# A nanobody on the loop and helices of an ArsR family regulator

The surface this nanobody covered was a proline-containing loop, the helices on either side of it and a nearby stretch of strand. It belonged to an ArsR family transcriptional regulator from the Bacteroidota/Chlorobiota group, of which the sequence here may be a single domain. All the structures and outcomes below were model predictions, and none came from an experiment.

Target: MNLRIATEIGKCLSNKIRFQILEWLKEPEKHFPPHETLKHFNDGVCVTYIQEKTGLSQSTISTYLTNMEKCGLLISTRHGKWSYLKRNEATIKAFTEYLT

Starting nanobody: QVQLVESGGGLVQAGGSLRLSCAASGSTFSSYSMGWYRQAPGKQRDFLAVIYRDGSTYYADSVKGRFTISRDNAKNTAYLQMNSLKVEDTAVYYCAAWNPSRPPTFYWGQGTQVTVSS

Folding the sequences together gives this model.
Amino acid sequence: MNLRIATEIGKCLSNKIRFQILEWLKEPEKHFPPHETLKHFNDGVCVTYIQEKTGLSQSTISTYLTNMEKCGLLISTRHGKWSYLKRNEATIKAFTEYLT
Amino acid sequence: QVQLVESGGGLVQAGGSLRLSCAASGSTFSSYSMGWYRQAPGKQRDFLAVIYRDGSTYYADSVKGRFTISRDNAKNTAYLQMNSLKVEDTAVYYCAAWNPSRPPTFYWGQGTQVTVSS
Repeated sequence: MNLRIATEIGKCLSNKIRFQILEWLKEPEKHFPPHETLKHFNDGVCVTYIQEKTGLSQSTISTYLTNMEKCGLLISTRHGKWSYLKRNEATIKAFTEYLT
Repeated sequence: QVQLVESGGGLVQAGGSLRLSCAASGSTFSSYSMGWYRQAPGKQRDFLAVIYRDGSTYYADSVKGRFTISRDNAKNTAYLQMNSLKVEDTAVYYCAAWNPSRPPTFYWGQGTQVTVSS
């Protein structure tokens, strides 16, 4: 973790909805069903379920999730036609340690 | 393409029971997973239960053991049986449908009010 990477994470988290997505993904079982094919949350939550919960346009939420993945806050896994997102706990821990 | 209409909401005393129905039209019902969600005033919409196309179910911890989701493909209807209702269950209840083979579209009903009085 360095100043440049920490700054990009800070920019990503300056948006309420992007921050809210991280909060929901802390306890996905409270907020989302697991996808039918997986029936668990080991690889996170289906992107479509996150999009529906935000109520934002598909283009807006797609940009948000891409930015969060590129800055290292989210990990994406693909199964067939579906993408799944979970928290990158290592990045989140490194960011909080950098600040303290 | 699917249209959903919830019914069966109303006022009920704590400890009581209520059965919600979600009637689907406009598309092949058996192709959809069906879910129930609720939203209390000032709160986020919360997932409650899903019944998948194969009949398997999944429940949020807050309702497990009290609520039962079921479906009747012949009637194009999903159900939510709610038992041992608490004041905290007061919300607008929404039915949802999605086709796991055709992402990313969710269909939502208009909601039905459930009010649990002490």

Residues are numbered sequentially along each chain, without an antibody numbering scheme. Each candidate was made from the incumbent, the best design up to that point, and compared with it.

## Across the three CDRs

The binder was first changed by S56D, P104D and F106V. What followed for predicted binding was impairment, and the model could not place the candidate reliably. In CDR2, Ser56 had hydrogen-bonded to target Lys39. In CDR3, Pro104 had rested on target Thr48, and Phe106 on target Tyr49 and Glu52. An added acid and a lost ring may both have suited that helix poorly, but no single substitution could be blamed.

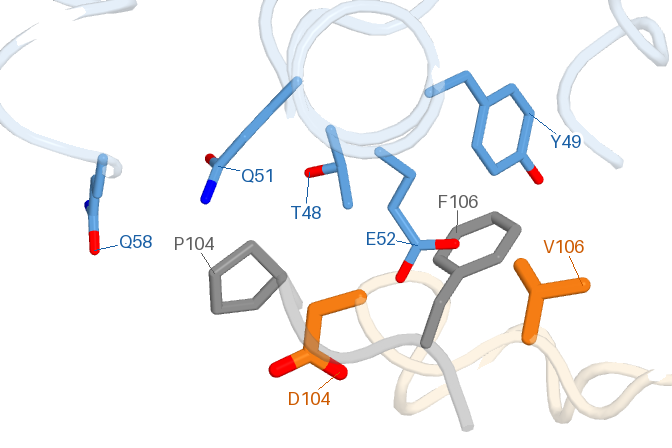
P104D and F106V near target Thr48, Tyr49 and Glu52, with old side chains in gray, new ones in orange and target residues in blue. Here and below, any dashes link polar atoms that lie close in one sampled model; the description keeps to bonds found in a majority of the models.

Basically, D54W, Y58N and P100N together pushed predicted binding downward. Binder Asp54 had formed a salt bridge with target Lys39, and Tyr58 had lain against target Pro34 and Phe41. Pro100 had touched target Glu36 while its backbone hydrogen-bonded to target Trp82. A charge pair, a ring and a backbone restraint were removed at once, and no dependable pose remained to separate their effects.

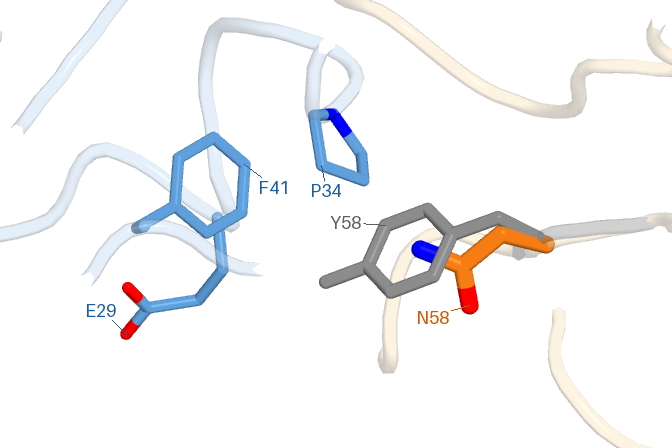
Y58N near target Glu29, Pro34 and Phe41, with the candidate laid onto the earlier pose.

Following S33G, R53W and F106I, the binder was expected to hold the target less tightly. Ser33 in CDR1 had hydrogen-bonded to target Glu36, and Arg53 in CDR2 had formed a salt bridge with it. Neither replacement could offer the same interaction, and position 106 lost its ring too. The pose was too uncertain to show which mattered.

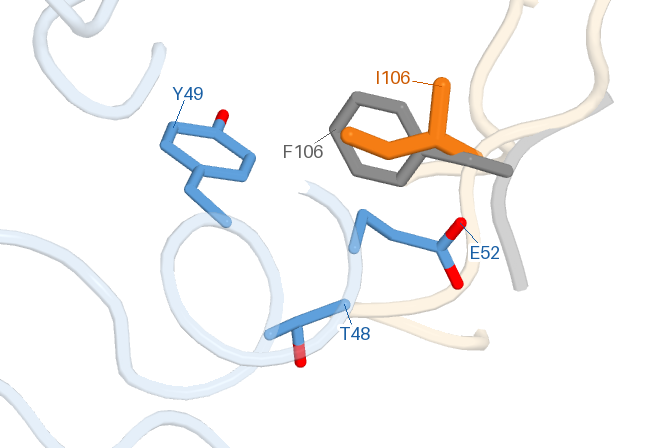
F106I near target Thr48, Tyr49 and Glu52, with the candidate laid onto the earlier pose.

From what the model said, F106W alone likely had little effect on binding. The tryptophan kept phenylalanine's contact with target Glu52 but leaned on target Pro33 in place of Tyr49, while binder Ser33 lost its hydrogen bond to Glu36. The site seemed to have room for a larger ring, with no clear gain.

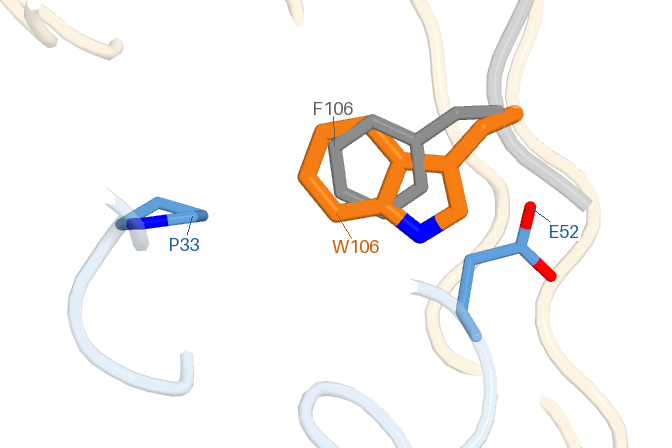
F106W beside target Pro33 and Glu52, with the old binder laid onto the new pose.

The modeling suggested that S101Y, P103Y and T105I, all in CDR3, loosened binding. Ser101 had only grazed target Lys81, Pro103 had brushed target Trp82, and Thr105 had no consistent partner. Such light contacts did not explain why the pose became uncertain, though added bulk or a missing proline may have reshaped the loop. The starting design remained the incumbent.

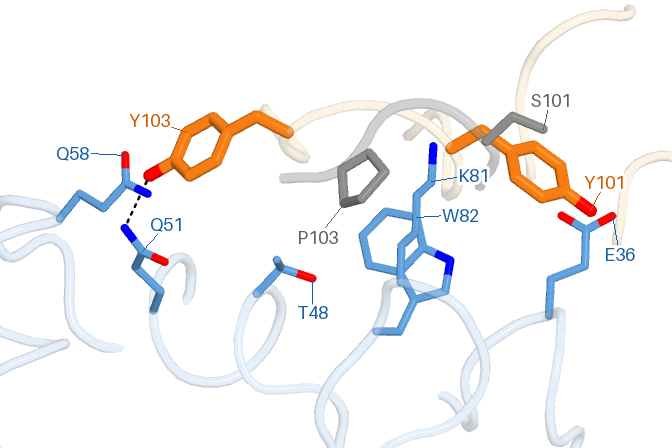
S101Y and P103Y near target Thr48, Gln51, Lys81 and Trp82.

## Facing the target's Glu36 and Lys39

If I had to sum up the prediction for S33H, it would be "much better". Serine had hydrogen-bonded to target Glu36, whereas histidine packed against it. Elsewhere, binder Phe47 gained contact with target Pro34, Ser56 with Lys39 and Arg102 with Thr48, while framework Gln44 let go of target Gln20 and Trp24. The polar ring probably filled the space beside the glutamate better and shifted how the whole binder sat. This candidate became the incumbent.

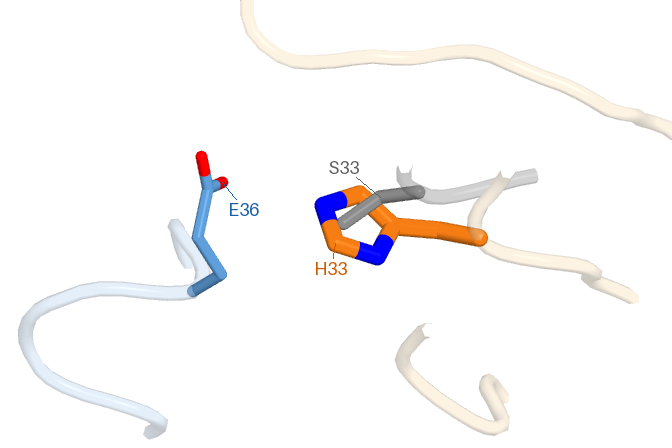
S33H beside target Glu36.

The binder was next changed by S56T, with no net effect on predicted binding. Threonine preserved the hydrogen bond to target Lys39, though not serine's packing against it. The shared hydroxyl seemed to be enough, and the incumbent kept its serine.

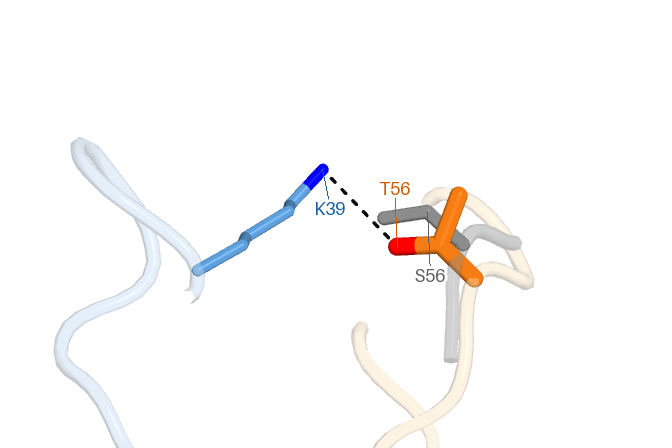
S56T beside target Lys39.

## Rings along the helix and the loop

Basically, P103Y on its own pushed predicted binding downward. The proline had by now settled against target Gln51. Tyrosine kept that contact and reached target Gln58, hydrogen-bonding to it, and the binder gained a few contacts elsewhere, including Phe106 on target Tyr49. However, neighboring Arg102 lost target Thr48 and the backbone of Lys81, and Phe47 lost target Pro34. The proline may have been holding CDR3 in a shape worth more than the added reach.

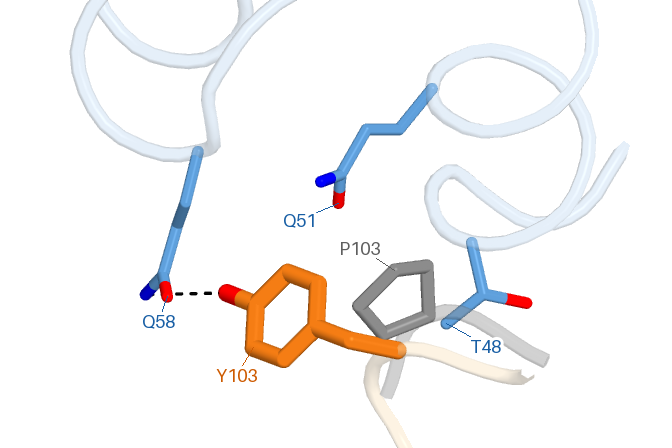
P103Y near target Thr48, Gln51 and Gln58.

Following Y52E, the binder was predicted to bind far less tightly, and it had no convincing pose. Tyr52 in CDR2 had hydrogen-bonded to the backbone of target Pro34 while lying against Glu36 and Lys39. Glutamate lacked both the flat ring and the hydroxyl donor, and it probably brought negative charge too near Glu36.

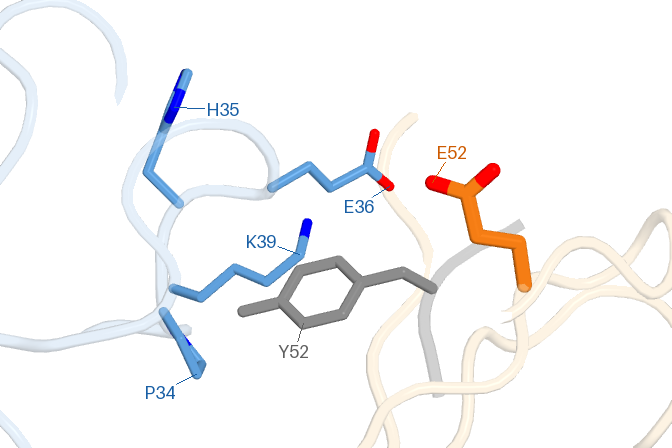
Y52E near target Pro34, His35, Glu36 and Lys39.

From what the model said, F106L likely diminished binding sharply. The incumbent's phenylalanine had rested on target Glu52, and with leucine the model found no settled arrangement. Since tryptophan had been tolerated here, the position seemed to need a broad aromatic face, which leucine could not supply despite being hydrophobic.

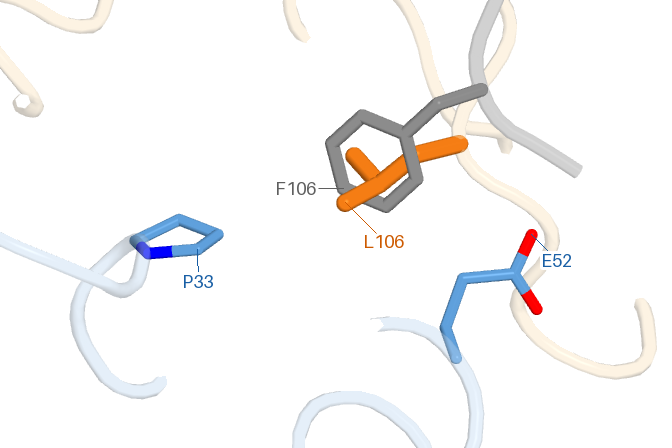
F106L near target Pro33 and Glu52.

## Charges in and around the interface

The modeled complex suggested that H33D greatly loosened binding. Histidine's packing on target Glu36 gave way to an aspartate close to that same acid. The contacts that Phe47, Ser56 and Arg102 had gained with S33H disappeared, and Gln44 returned to target Gln20 and Trp24. Repulsion between the carboxylates, along with the missing ring, was the likely cause.

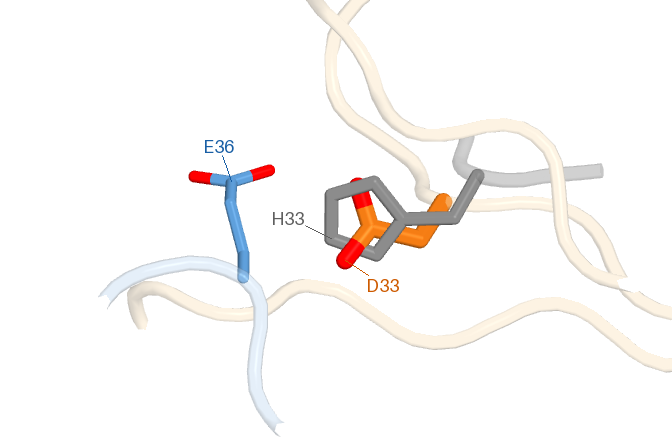
H33D beside target Glu36.

If I had to sum up the prediction for S31T, R102E and F106W in a word, it would be "better". Position 31 in CDR1 had no lasting target contact before or after. Glu102 kept arginine's contact with target Trp82 but lost Thr48 and the hydrogen bond to Lys81's backbone. Trp106 covered target Tyr49 as well as Glu52.

In the framework, Gln44 regained hydrogen bonds to target Gln20 and Trp24, and the backbone of Arg45 bonded to target Lys53. Meanwhile, binder Phe47, Pro103 and Pro104 lost contact with target Pro34, Gln51 and Tyr49, respectively. No single substitution could take the credit, and all three passed into the new incumbent.

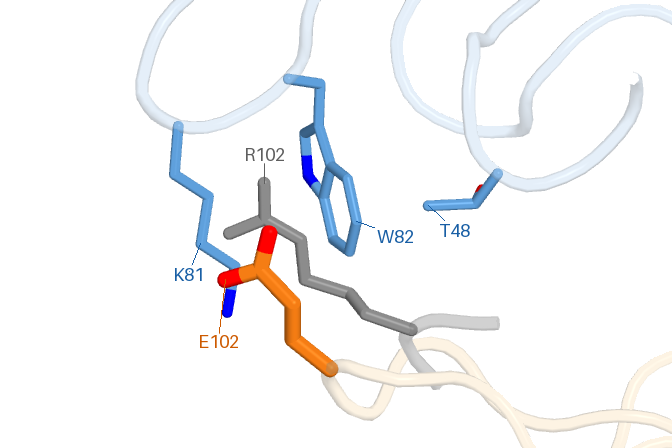
R102E near target Thr48, Lys81 and Trp82.

The binder was then changed by W106K, and what followed for predicted binding was severe impairment. Lysine still touched target Glu52 and even formed a salt bridge with it, but it gave up tryptophan's packing on target Tyr49. As with leucine, the missing ring seemed decisive, and a charge pair did not make up for it.

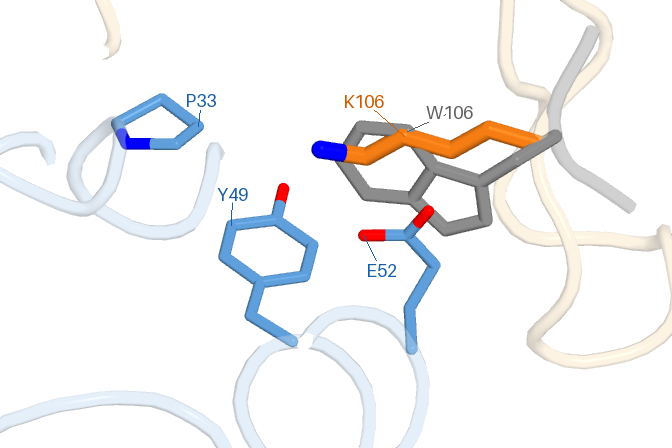
W106K near target Pro33, Tyr49 and Glu52.

Basically, Y52R pushed predicted binding far downward. Arginine might in principle have paired with target Glu36, but no trustworthy pose emerged. Both charges had now fared badly here, which pointed to tyrosine's own fit: a ring against target Glu36 and Lys39, and a hydrogen bond to the backbone of Pro34.

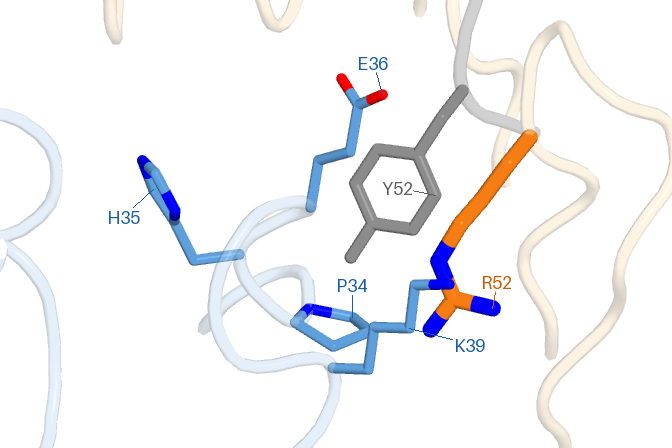
Y52R near target Pro34, His35, Glu36 and Lys39.

## The CDR3 tip and the CDR2 turn

Following P100H, the binder was expected to bind much less tightly. Pro100 had only skimmed target Glu36, Lys81 and Trp82. Histidine hydrogen-bonded to target His35 and Thr48 and packed against both, as well as Tyr49 and Trp82. These richer contacts did not explain the outcome. Perhaps the loop needed proline's rigidity, or burying a polar ring cost more than it returned.

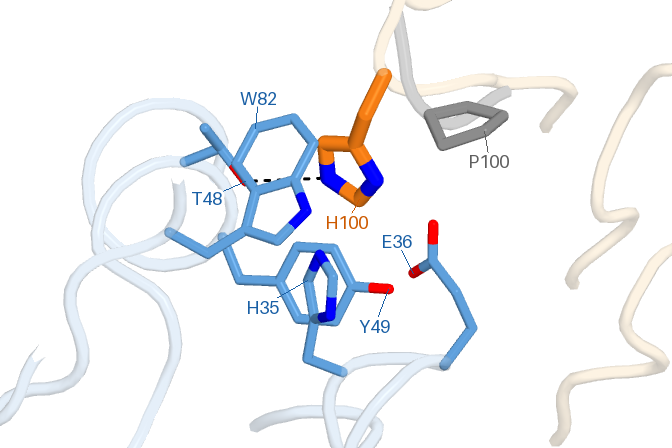
P100H among target His35, Glu36, Thr48, Tyr49 and Trp82.

From what the model said, E102R likely enhanced binding. Glutamate had only packed on target Trp82. The restored arginine also lay along target Lys81 and hydrogen-bonded to its backbone, something its long, donor-rich side chain was suited to. That apparently outweighed the nearby positive charge of target Arg78, and it implied that the earlier triple substitution had improved despite R102E. This candidate became the incumbent.

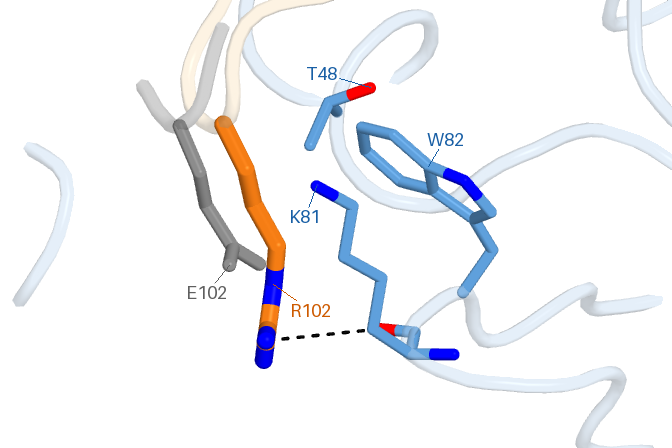
E102R near target Thr48, Lys81 and Trp82.

The modeled complex suggested that R53N left binding essentially unchanged. Although Arg53 had paired with target Glu36 in the starting design, it had no regular partner in the incumbent, and neither did asparagine. There was probably little to lose, and the arginine stayed.

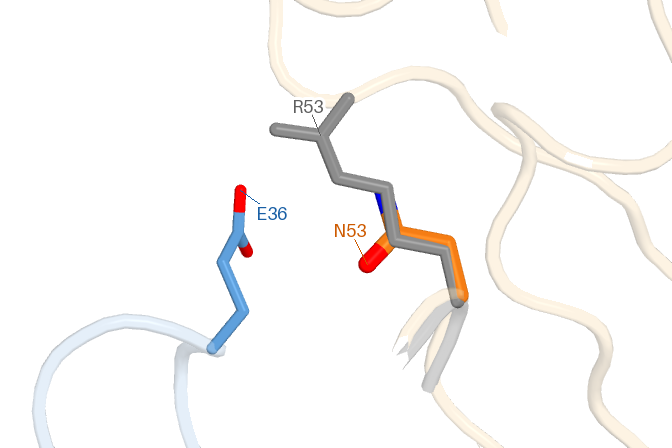
R53N near target Glu36.

## The whole interface

The best design was the one produced by E102R. It differed from the start by S31T, S33H and F106W, and was predicted to bind far better, with a confidently modeled interface.

Final nanobody: QVQLVESGGGLVQAGGSLRLSCAASGSTFSTYHMGWYRQAPGKQRDFLAVIYRDGSTYYADSVKGRFTISRDNAKNTAYLQMNSLKVEDTAVYYCAAWNPSRPPTWYWGQGTQVTVSS

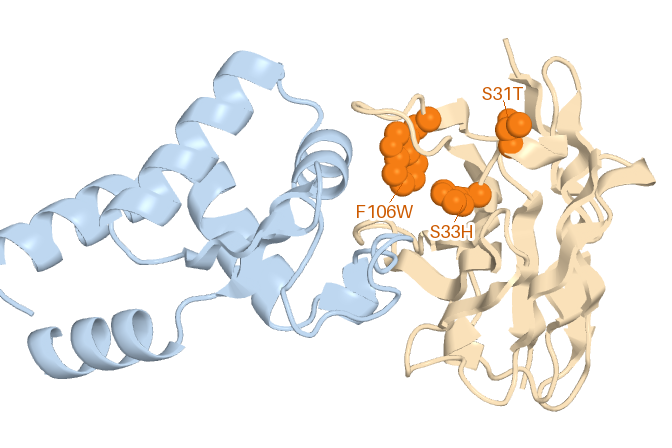
The final complex, with the target in pale blue, the binder in pale orange and side chains that differ from the start as orange spheres.

Along the target's loop, the predictions favored rings. Binder His33 both packed on and hydrogen-bonded to target Glu36 in the final model, and Tyr52 lay across Glu36 and Lys39. Binder Phe47, Tyr58 and Trp98 covered the area around target Pro33 and Pro34, though none was tested alone. Target Lys39 was met by binder Asp54 and a small hydroxyl side chain at 56.

Against the helix bearing target Tyr49 and Glu52, the predictions favored a large aromatic at binder position 106. In the rest of CDR3, they preferred arginine to glutamate at 102, beside target Lys81 and Trp82, and kept the prolines at 100 and 103.

They disfavored an acid at binder position 33, either charge at 52, a nonaromatic side chain at 106, and trading those prolines for larger residues, even ones that touched more of the target.